# Fitting a minibinder to a charged loop and an acidic helix

How does a protein grip a surface made largely of charges and exposed backbone? Water already solvates these groups well, so a binder must replace the interactions it displaces. That is the problem at this site on a DUF1440 domain-containing protein from Arcticibacter, where a loop of mixed charge lies beside an acidic helix.

Target: MNVFKTILSGIVATSAMTLYSYAVSRKKGENFREPELLAELADDFLPASTQHLAIPVGWIAHYKVGIGLALALEAYWKKKGRKRSIGNDILAGTVAGLGGIMVWELTFRLHPREPVIPYKRFYGQLLLAHIIFAVTQAKMQKTLEA

Starting minibinder, 89 residues: MSKKLRYIKYLYKNKPRLRKLIIKVLEIAHNSPNPFEKLEKIAKNLTKGDVIYLVYYLRKVLKYQGYSKEQHEKALKALKFFEKKLKEM

Predicted starting complex, target first:
């Protein structure tokens, strides 16, 4: 596994997924923007004097999670020896999306002042966002390895 | 620090009720032709802890929700209403 190429493909895939989430948020008039939701969650744990750091923290956390997911996907494909295909990338994205839904649900349950958004619609959007992530990551990884 | 811990416990204990409360407040703020009168009726039955929750939440929403100008002004009016209520308590 080339770690540098995987980090780069993770950054590109995170950006693609984020563009999708911002487009859905704009069209639906809801806050489904993952880095801004992370910023809102972090805001509650920052002292008042440092609350201006919530937005950078949210974006850093968002990209760290995306890079971590890319590393996990590449480790999985290396272990399995599977040929990359669009069907396998969609399946991986679906599994990752279900995992992401579970993580976000747990985060909201444990947070004392969780964002007020339509959770079922957010989770539906998350599933497709992770499919976009996985397909983009796979295509970018293939390009970087060529 | 014990005051913060007591308030955090209050938030967790009342989490479903507080969630329904802020949803109702936001609906009134954005959709009601007479939001002020409905907010006054809601405010009658609120504890100080509930009003602190609403003020804090409305500040977060104004900062992070990405409201249009019209939506922002409506949420800001609700925030100012509960900030005034909090000063009176």
């Amino acid at each position: 596994m080339n770690v540098f190429k995987t980090i780069l493909s993770g950054i590109v895939a995170t950006s693609a997924m984020t563009l999708y989430s911002y487009a859905v948020s704009r069209k639906k008039g809801e806050n489904f923007r993952e880095p801004e939701l992370l910023a809102e969650l972090a805001d509650d744990f920052l002292p008042a004097s440092t609350q201006h750091l919530a937005i950078p923290v949210g974006w850093i956390a968002h990209y760290k999670v995306g890079i971590g997911l890319a590393l996990a996907l590449e480790a999985y494909w290396k272990k399995k020896g599977r040929k990359r295909s669009i069907g396998n990338d969609i399946l991986a994205g679906t599994v990752a999306g279900l995992g992401g839904i579970m993580v976000w649900e747990l985060t909201f349950r444990l947070h004392p002042r969780e964002p007020v958004i339509p959770y079922k619609r957010f989770y539906g959007q998350l599933l497709l966002a992770h499919i976009i992530f996985a397909v983009t990551q796979a295509k970018m990884q293939k390009t970087l390895e060529a | 620090m014990s005051k913060k811990l007591r308030y955090i416990k209050y938030l967790y204990k009342n989490k479903p009720r507080l969630r329904k409360l802020i949803i109702k407040v936001l609906e009134i703020a954005h959709n009601s032709p007479n939001p002020f009168e409905k907010l006054e009726k809601i405010a009658k039955n609120l504890t100080k802890g509930d009003v602190i929750y609403l003020v804090y939440y409305l500040r977060k929403v104004l900062k992070y929700q990405g409201y249009s100008k019209e939506q922002h002004e409506k949420a800001l009016k609700a925030l100012k209403f509960f900030e005034k209520k909090l000063k009176e308590m």

Every structure and binding change here is computed, not measured. Each design makes one or more swaps in the best sequence so far, called the template.

## Along the target's loop

The first design pairs Y12F with K15V. Binder Tyr12 rests against target Leu110, His111 and Pro112, hydrogen-bonding to the Leu110 backbone. Binder Lys15 bonds to the backbone of target Phe108, Arg109 and His111 and forms a salt bridge with Glu114. The predicted result is a large loss of binding relative to the template. No reliable complex emerges. Both swaps remove hydrogen-bond donors, but their effects cannot be separated.

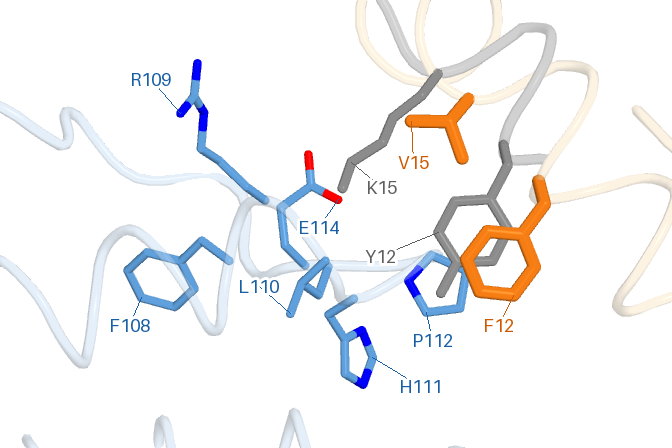
Y12F and K15V beside target Phe108 to Pro112 and Glu114, with old side chains gray, new ones orange and target residues blue. Dashes in these pictures mark polar contacts in a single prediction; a bond that most other predictions lack is treated as absent in the text.

Y57Q replaces a binder tyrosine that lies against target Pro115 and Val116 and bonds to the Glu114 and Val116 backbone. If tested, it should come out far ahead of the template. Gln57 keeps the Glu114 bond and packs against target Arg113. Binder Lys60 gains a salt bridge to target Glu40, and binder Ile22 takes over from Ile23 against target Val116. A slimmer polar side chain may let the helices settle more closely. This design becomes the template.

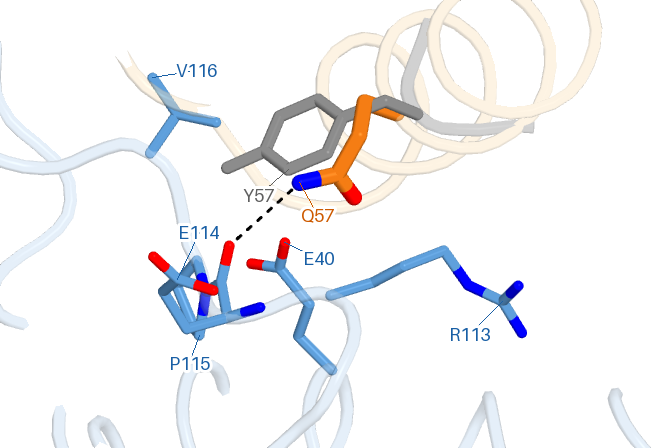
Y57Q with target Glu40 and Arg113 to Val116.

R19F changes a binder arginine that pairs with target Glu114 and hydrogen-bonds to Tyr119 and the backbone of Pro115 and Ile117. Its predicted affinity comes out far behind the template's. The binder finds no convincing position, plausibly because phenylalanine supplies neither charge nor hydrogen bonds.

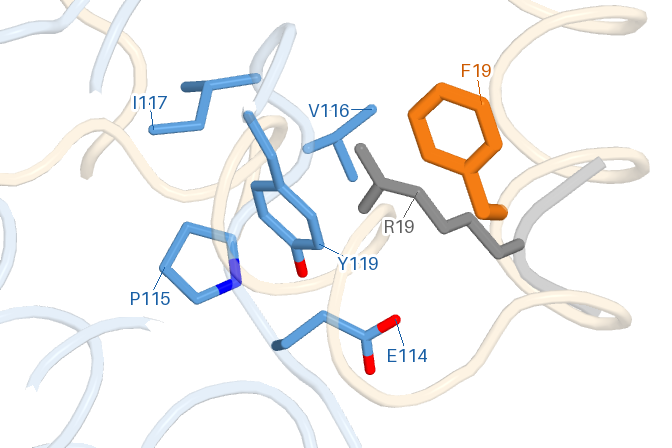
R19F, overlaid on the earlier pose, with target Glu114 to Ile117 and Tyr119.

## The acidic helix

K60N and Y64I come together. Binder Lys60 pairs with target Glu40 and Asp44, while binder Tyr64 lies across target Ala39, Glu40 and Asp43, hydrogen-bonding to the last. In the prediction, the pair appears to strongly disfavor binding, and the bound arrangement is uncertain. Losing the charge, the phenol ring or both could leave the target's acids poorly matched.

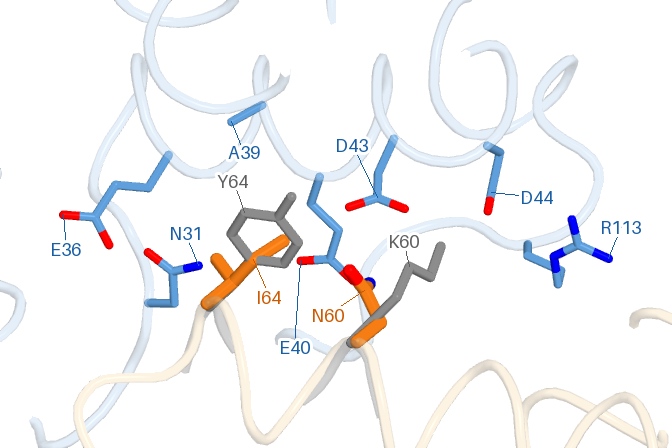
K60N and Y64I, overlaid on the earlier pose, near target Ala39, Glu40, Asp43 and Asp44.

## Around target Pro112 and Arg113

The next design combines Y12F, at the binder tyrosine covering target Leu110 to Pro112, with Y53R, at one touching target Arg113. Against the template, it likely loses heavily on binding. There is no dependable structure to inspect. Repulsion between arginines is one possible cause, and the missing Tyr12 hydroxyl another.

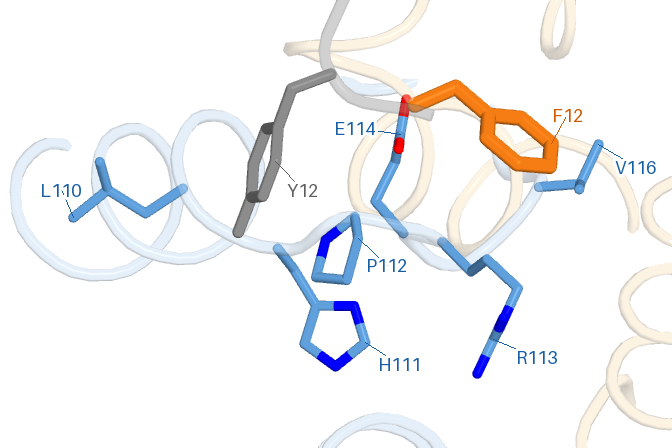
Y12F, overlaid on the earlier pose, with target Leu110 to Glu114 and Val116.

Y12L alone removes the ring and hydroxyl that meet target Leu110 to Pro112. Predicted affinity, with the template as reference, decreases. Binder Leu12 still touches Leu110, but gives up the backbone bond and the contacts with His111 and Pro112. Hydrophobicity alone seems a poor substitute for tyrosine's reach and polar tip.

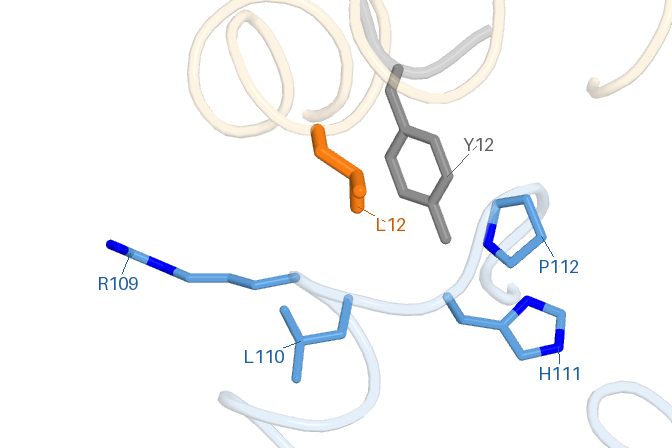
Y12L with target Arg109 to Pro112.

K15E reverses the charge of the binder lysine that engages target Glu114 and the loop backbone. The computed result is a large loss of binding relative to the template. Glu15 makes none of those bonds and sits near the like-charged Glu114, while binder Arg19 loses its backbone bonds too. This cluster of carbonyls and a carboxylate probably needs a positively charged donor.

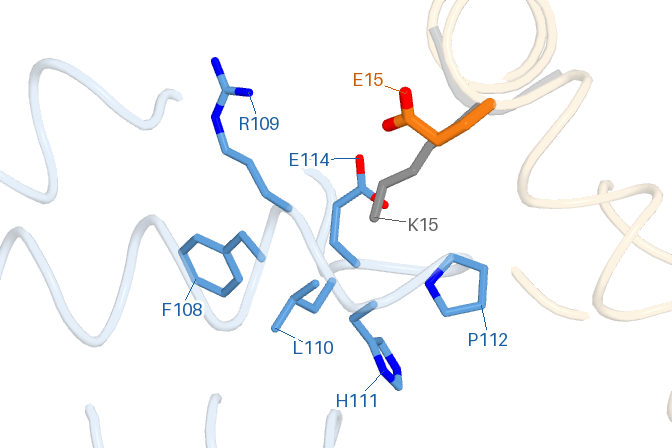
K15E with target Phe108 to Pro112 and Glu114.

L11M alters a binder leucine nestled against target Pro112 and Arg113. If tested, it should come out behind the template. Met11 retains only the Arg113 contact, suggesting that leucine's branched shape fits the proline better.

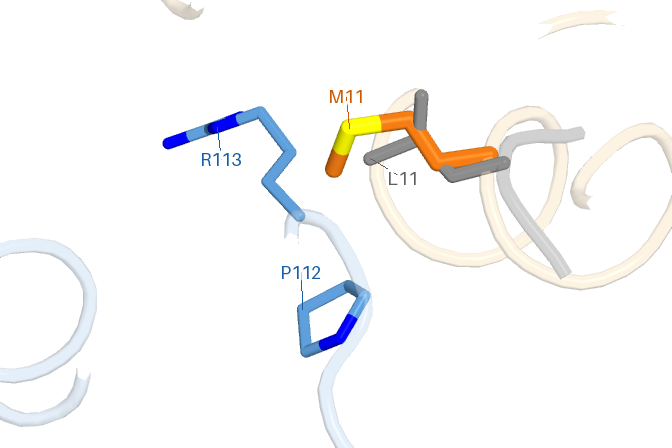
L11M with target Pro112 and Arg113.

Q57E puts a charge where the binder's glutamine touches target Arg113 and bonds to the Glu114 backbone. Its modelled affinity comes out behind the template's. Glu57 gains a salt bridge to Arg113, but loses the backbone bond and lies near target Glu40. The new ion pair apparently cannot repay a lost donor and an acidic neighbor.

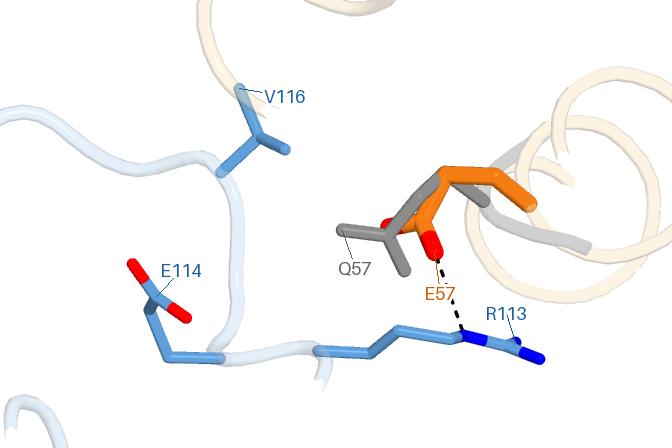
Q57E with target Arg113, Glu114 and Val116.

## The rim near target Glu30 and Val116

L26Y enlarges a binder leucine that only grazes target Val116. Taken on its own, the swap appears to disfavor binding in the model. Tyr26 packs against Val116 and hydrogen-bonds to target Glu30, yet binder Arg19 loses its bonds to target Pro115, Ile117 and Tyr119. The ring may buy new contacts at the expense of better ones.

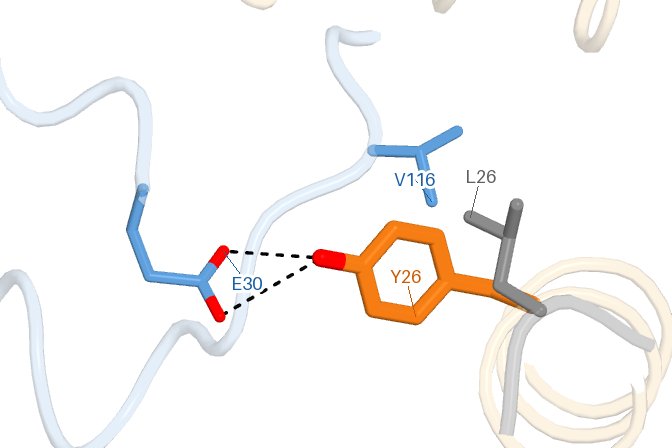
L26Y with target Glu30 and Val116, the old binder overlaid on the new pose.

Y56A trims a binder tyrosine resting on target Arg113, and its companion G66P replaces a loop glycine that brushes target Arg33. Against the template, this design likely wins on binding. Ala56 still touches Arg113, and Pro66 fits against target Gly29, Glu30 and Asn31. Proline may stiffen the binder's loop, and alanine may ease crowding, but neither can be credited alone. Both swaps enter the template.

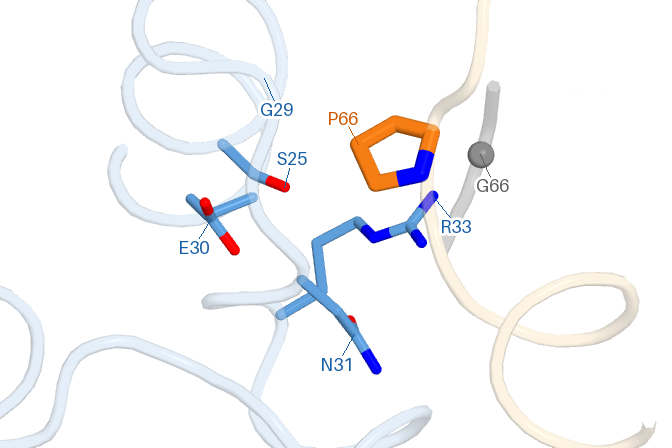
G66P with target Ser25, Gly29 to Asn31 and Arg33.

L26F places a ring without a hydroxyl where the binder's leucine skims target Val116. Computed affinity decreases from that of the new template. Phe26 makes fuller contact with Val116, but binder Arg19 again loses its bonds to the target backbone. Since both aromatics do this, bulk is the likelier problem.

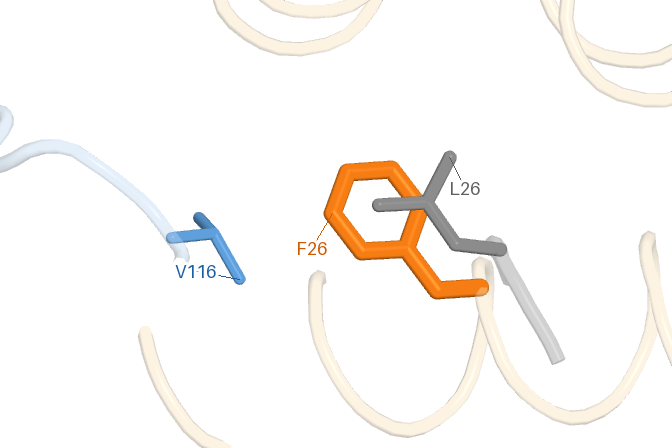
L26F with target Val116.

## Between target Glu114 and Tyr119

Another design joins R19F to T47S. Binder Arg19 engages target Glu114, Tyr119 and the backbone between them, whereas binder Thr47 has no lasting target contact. The predicted result is a large loss of binding relative to the template, with no trustworthy complex. The earlier behavior of R19F alone suggests it is enough to explain this.

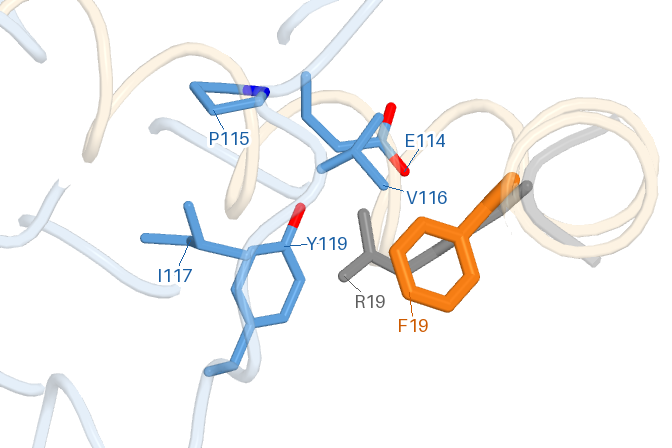
R19F, overlaid on the earlier pose, beside target Glu114 to Ile117 and Tyr119.

R19F with K24E changes that same arginine and a binder lysine that has no steady partner on the target. If tested, the pair should fall far behind the template. Its placement is again unresolved, and the missing arginine probably masks whatever K24E does.

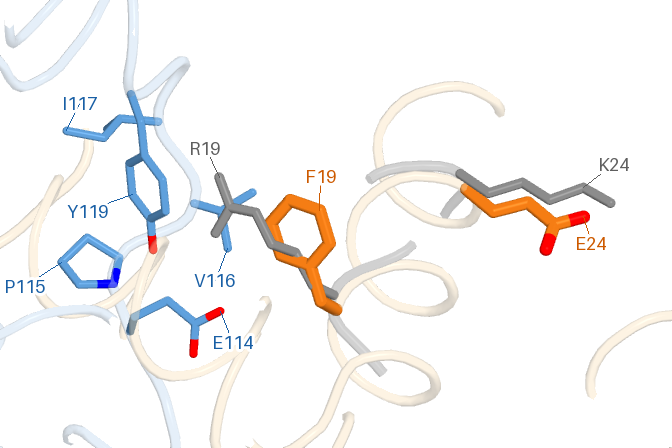
R19F and K24E, overlaid on the earlier pose, with target Glu114 to Ile117 and Tyr119.

R19V puts a small, branched side chain where the binder reaches for target Glu114 and Tyr119. Its expected affinity comes out far behind the template's, and no clear binding mode appears. With small and large hydrophobes faring alike, the likely cause is the loss of arginine's charged, hydrogen-bonding tip.

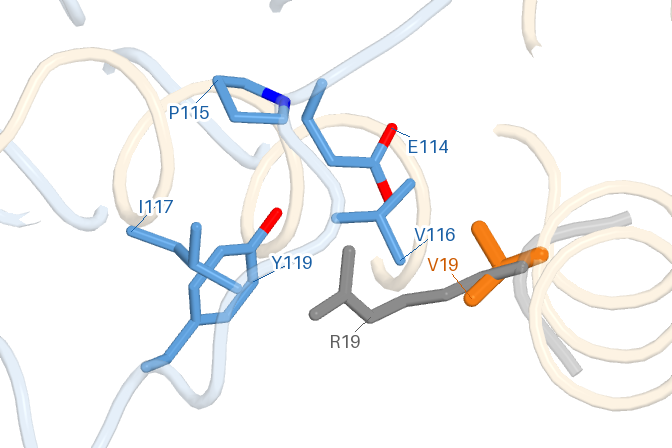
R19V, overlaid on the earlier pose, with target Glu114 to Ile117 and Tyr119.

R19F with I23K removes the partner of target Glu114 while adding a positive charge at binder Ile23, which lightly touches target Val116. Together, the swaps appear to strongly disfavor binding in the prediction. No credible complex forms, so a lysine one turn away does not seem to stand in for the arginine.

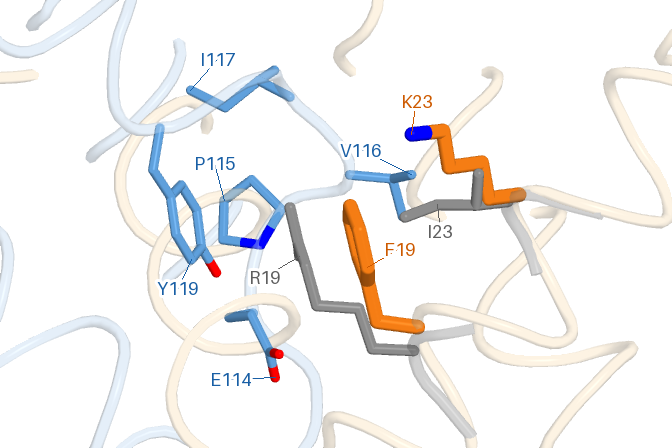
R19F and I23K, overlaid on the earlier pose, with target Glu114 to Ile117 and Tyr119.

## The binder's fourth helix and the loop before it

A75V enlarges a binder alanine with no consistent target contact. Against the template, it likely ties on binding. Val75 also stays off the interface, which probably explains the tie, although binder Lys60 loses its salt bridge to target Glu40. The template keeps alanine.

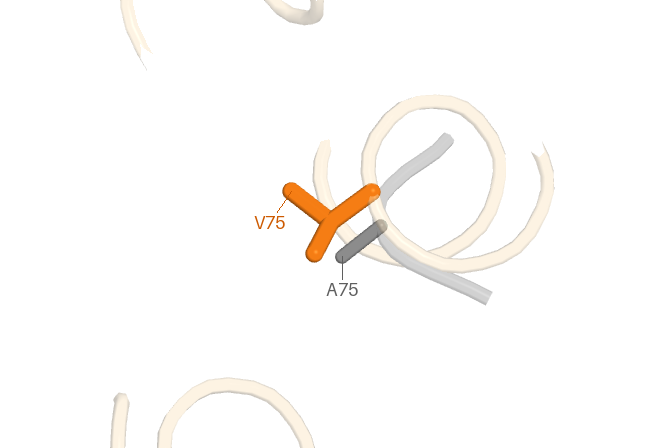
A75V, with no target residue near enough to draw.

Q65K and P66N alter the binder's loop. Gln65 hydrogen-bonds to target Glu30 and the backbone of Asn31 and Val116, while binder Pro66 lies against target Gly29 to Asn31. Predicted affinity decreases relative to the template. Lys65 forms a salt bridge with Glu30 but drops the Asn31 bond, and binder Asn66 only brushes target Arg26 and Arg33. The lost packing and hydrogen bond may outweigh the ion pair, though either swap could be responsible.

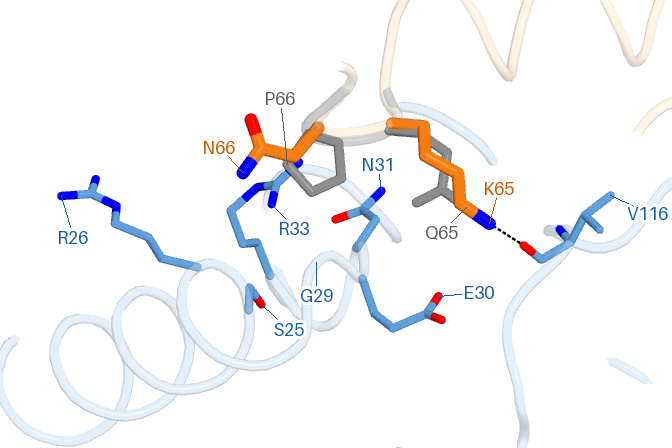
Q65K and P66N near target Arg26, Gly29 to Asn31, Arg33 and Val116.

## What this target wants

The best design carries Y56A, Y57Q and G66P, and is predicted to bind far better than the starting one.

Final sequence: MSKKLRYIKYLYKNKPRLRKLIIKVLEIAHNSPNPFEKLEKIAKNLTKGDVIYLVAQLRKVLKYQPYSKEQHEKALKALKFFEKKLKEM

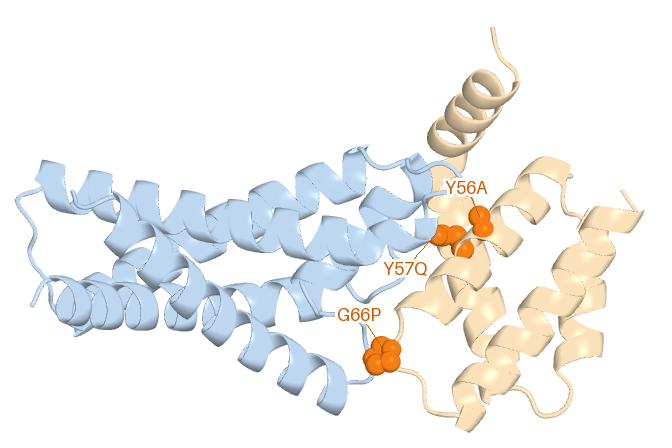
The final complex, with the target pale blue, the binder pale orange and side chains that differ from the start as orange spheres.

The predictions favor positively charged donors that satisfy the target's Glu114 and loop backbone together, namely binder Lys15 and Arg19. Beside them, they prefer branched Leu11 and aromatic, hydrogen-bonding Tyr12 around target Pro112. At binder position 57, neutral glutamine beats both tyrosine and glutamate.

Other preferences rest on paired swaps. Binder Lys60 and Tyr64 offer charge and a polar ring to the acidic helix, small Ala56 sits by target Arg113, and binder Gln65 and Pro66 bring an amide and a rigid ring to the loop around target Glu30.

The predictions argue against an acid at binder position 15 or 57, a hydrophobe at 19 and an aromatic at 26. On this surface, they favor keeping hydrogen bonds to the target's backbone over trading them for an extra salt bridge or a bigger ring.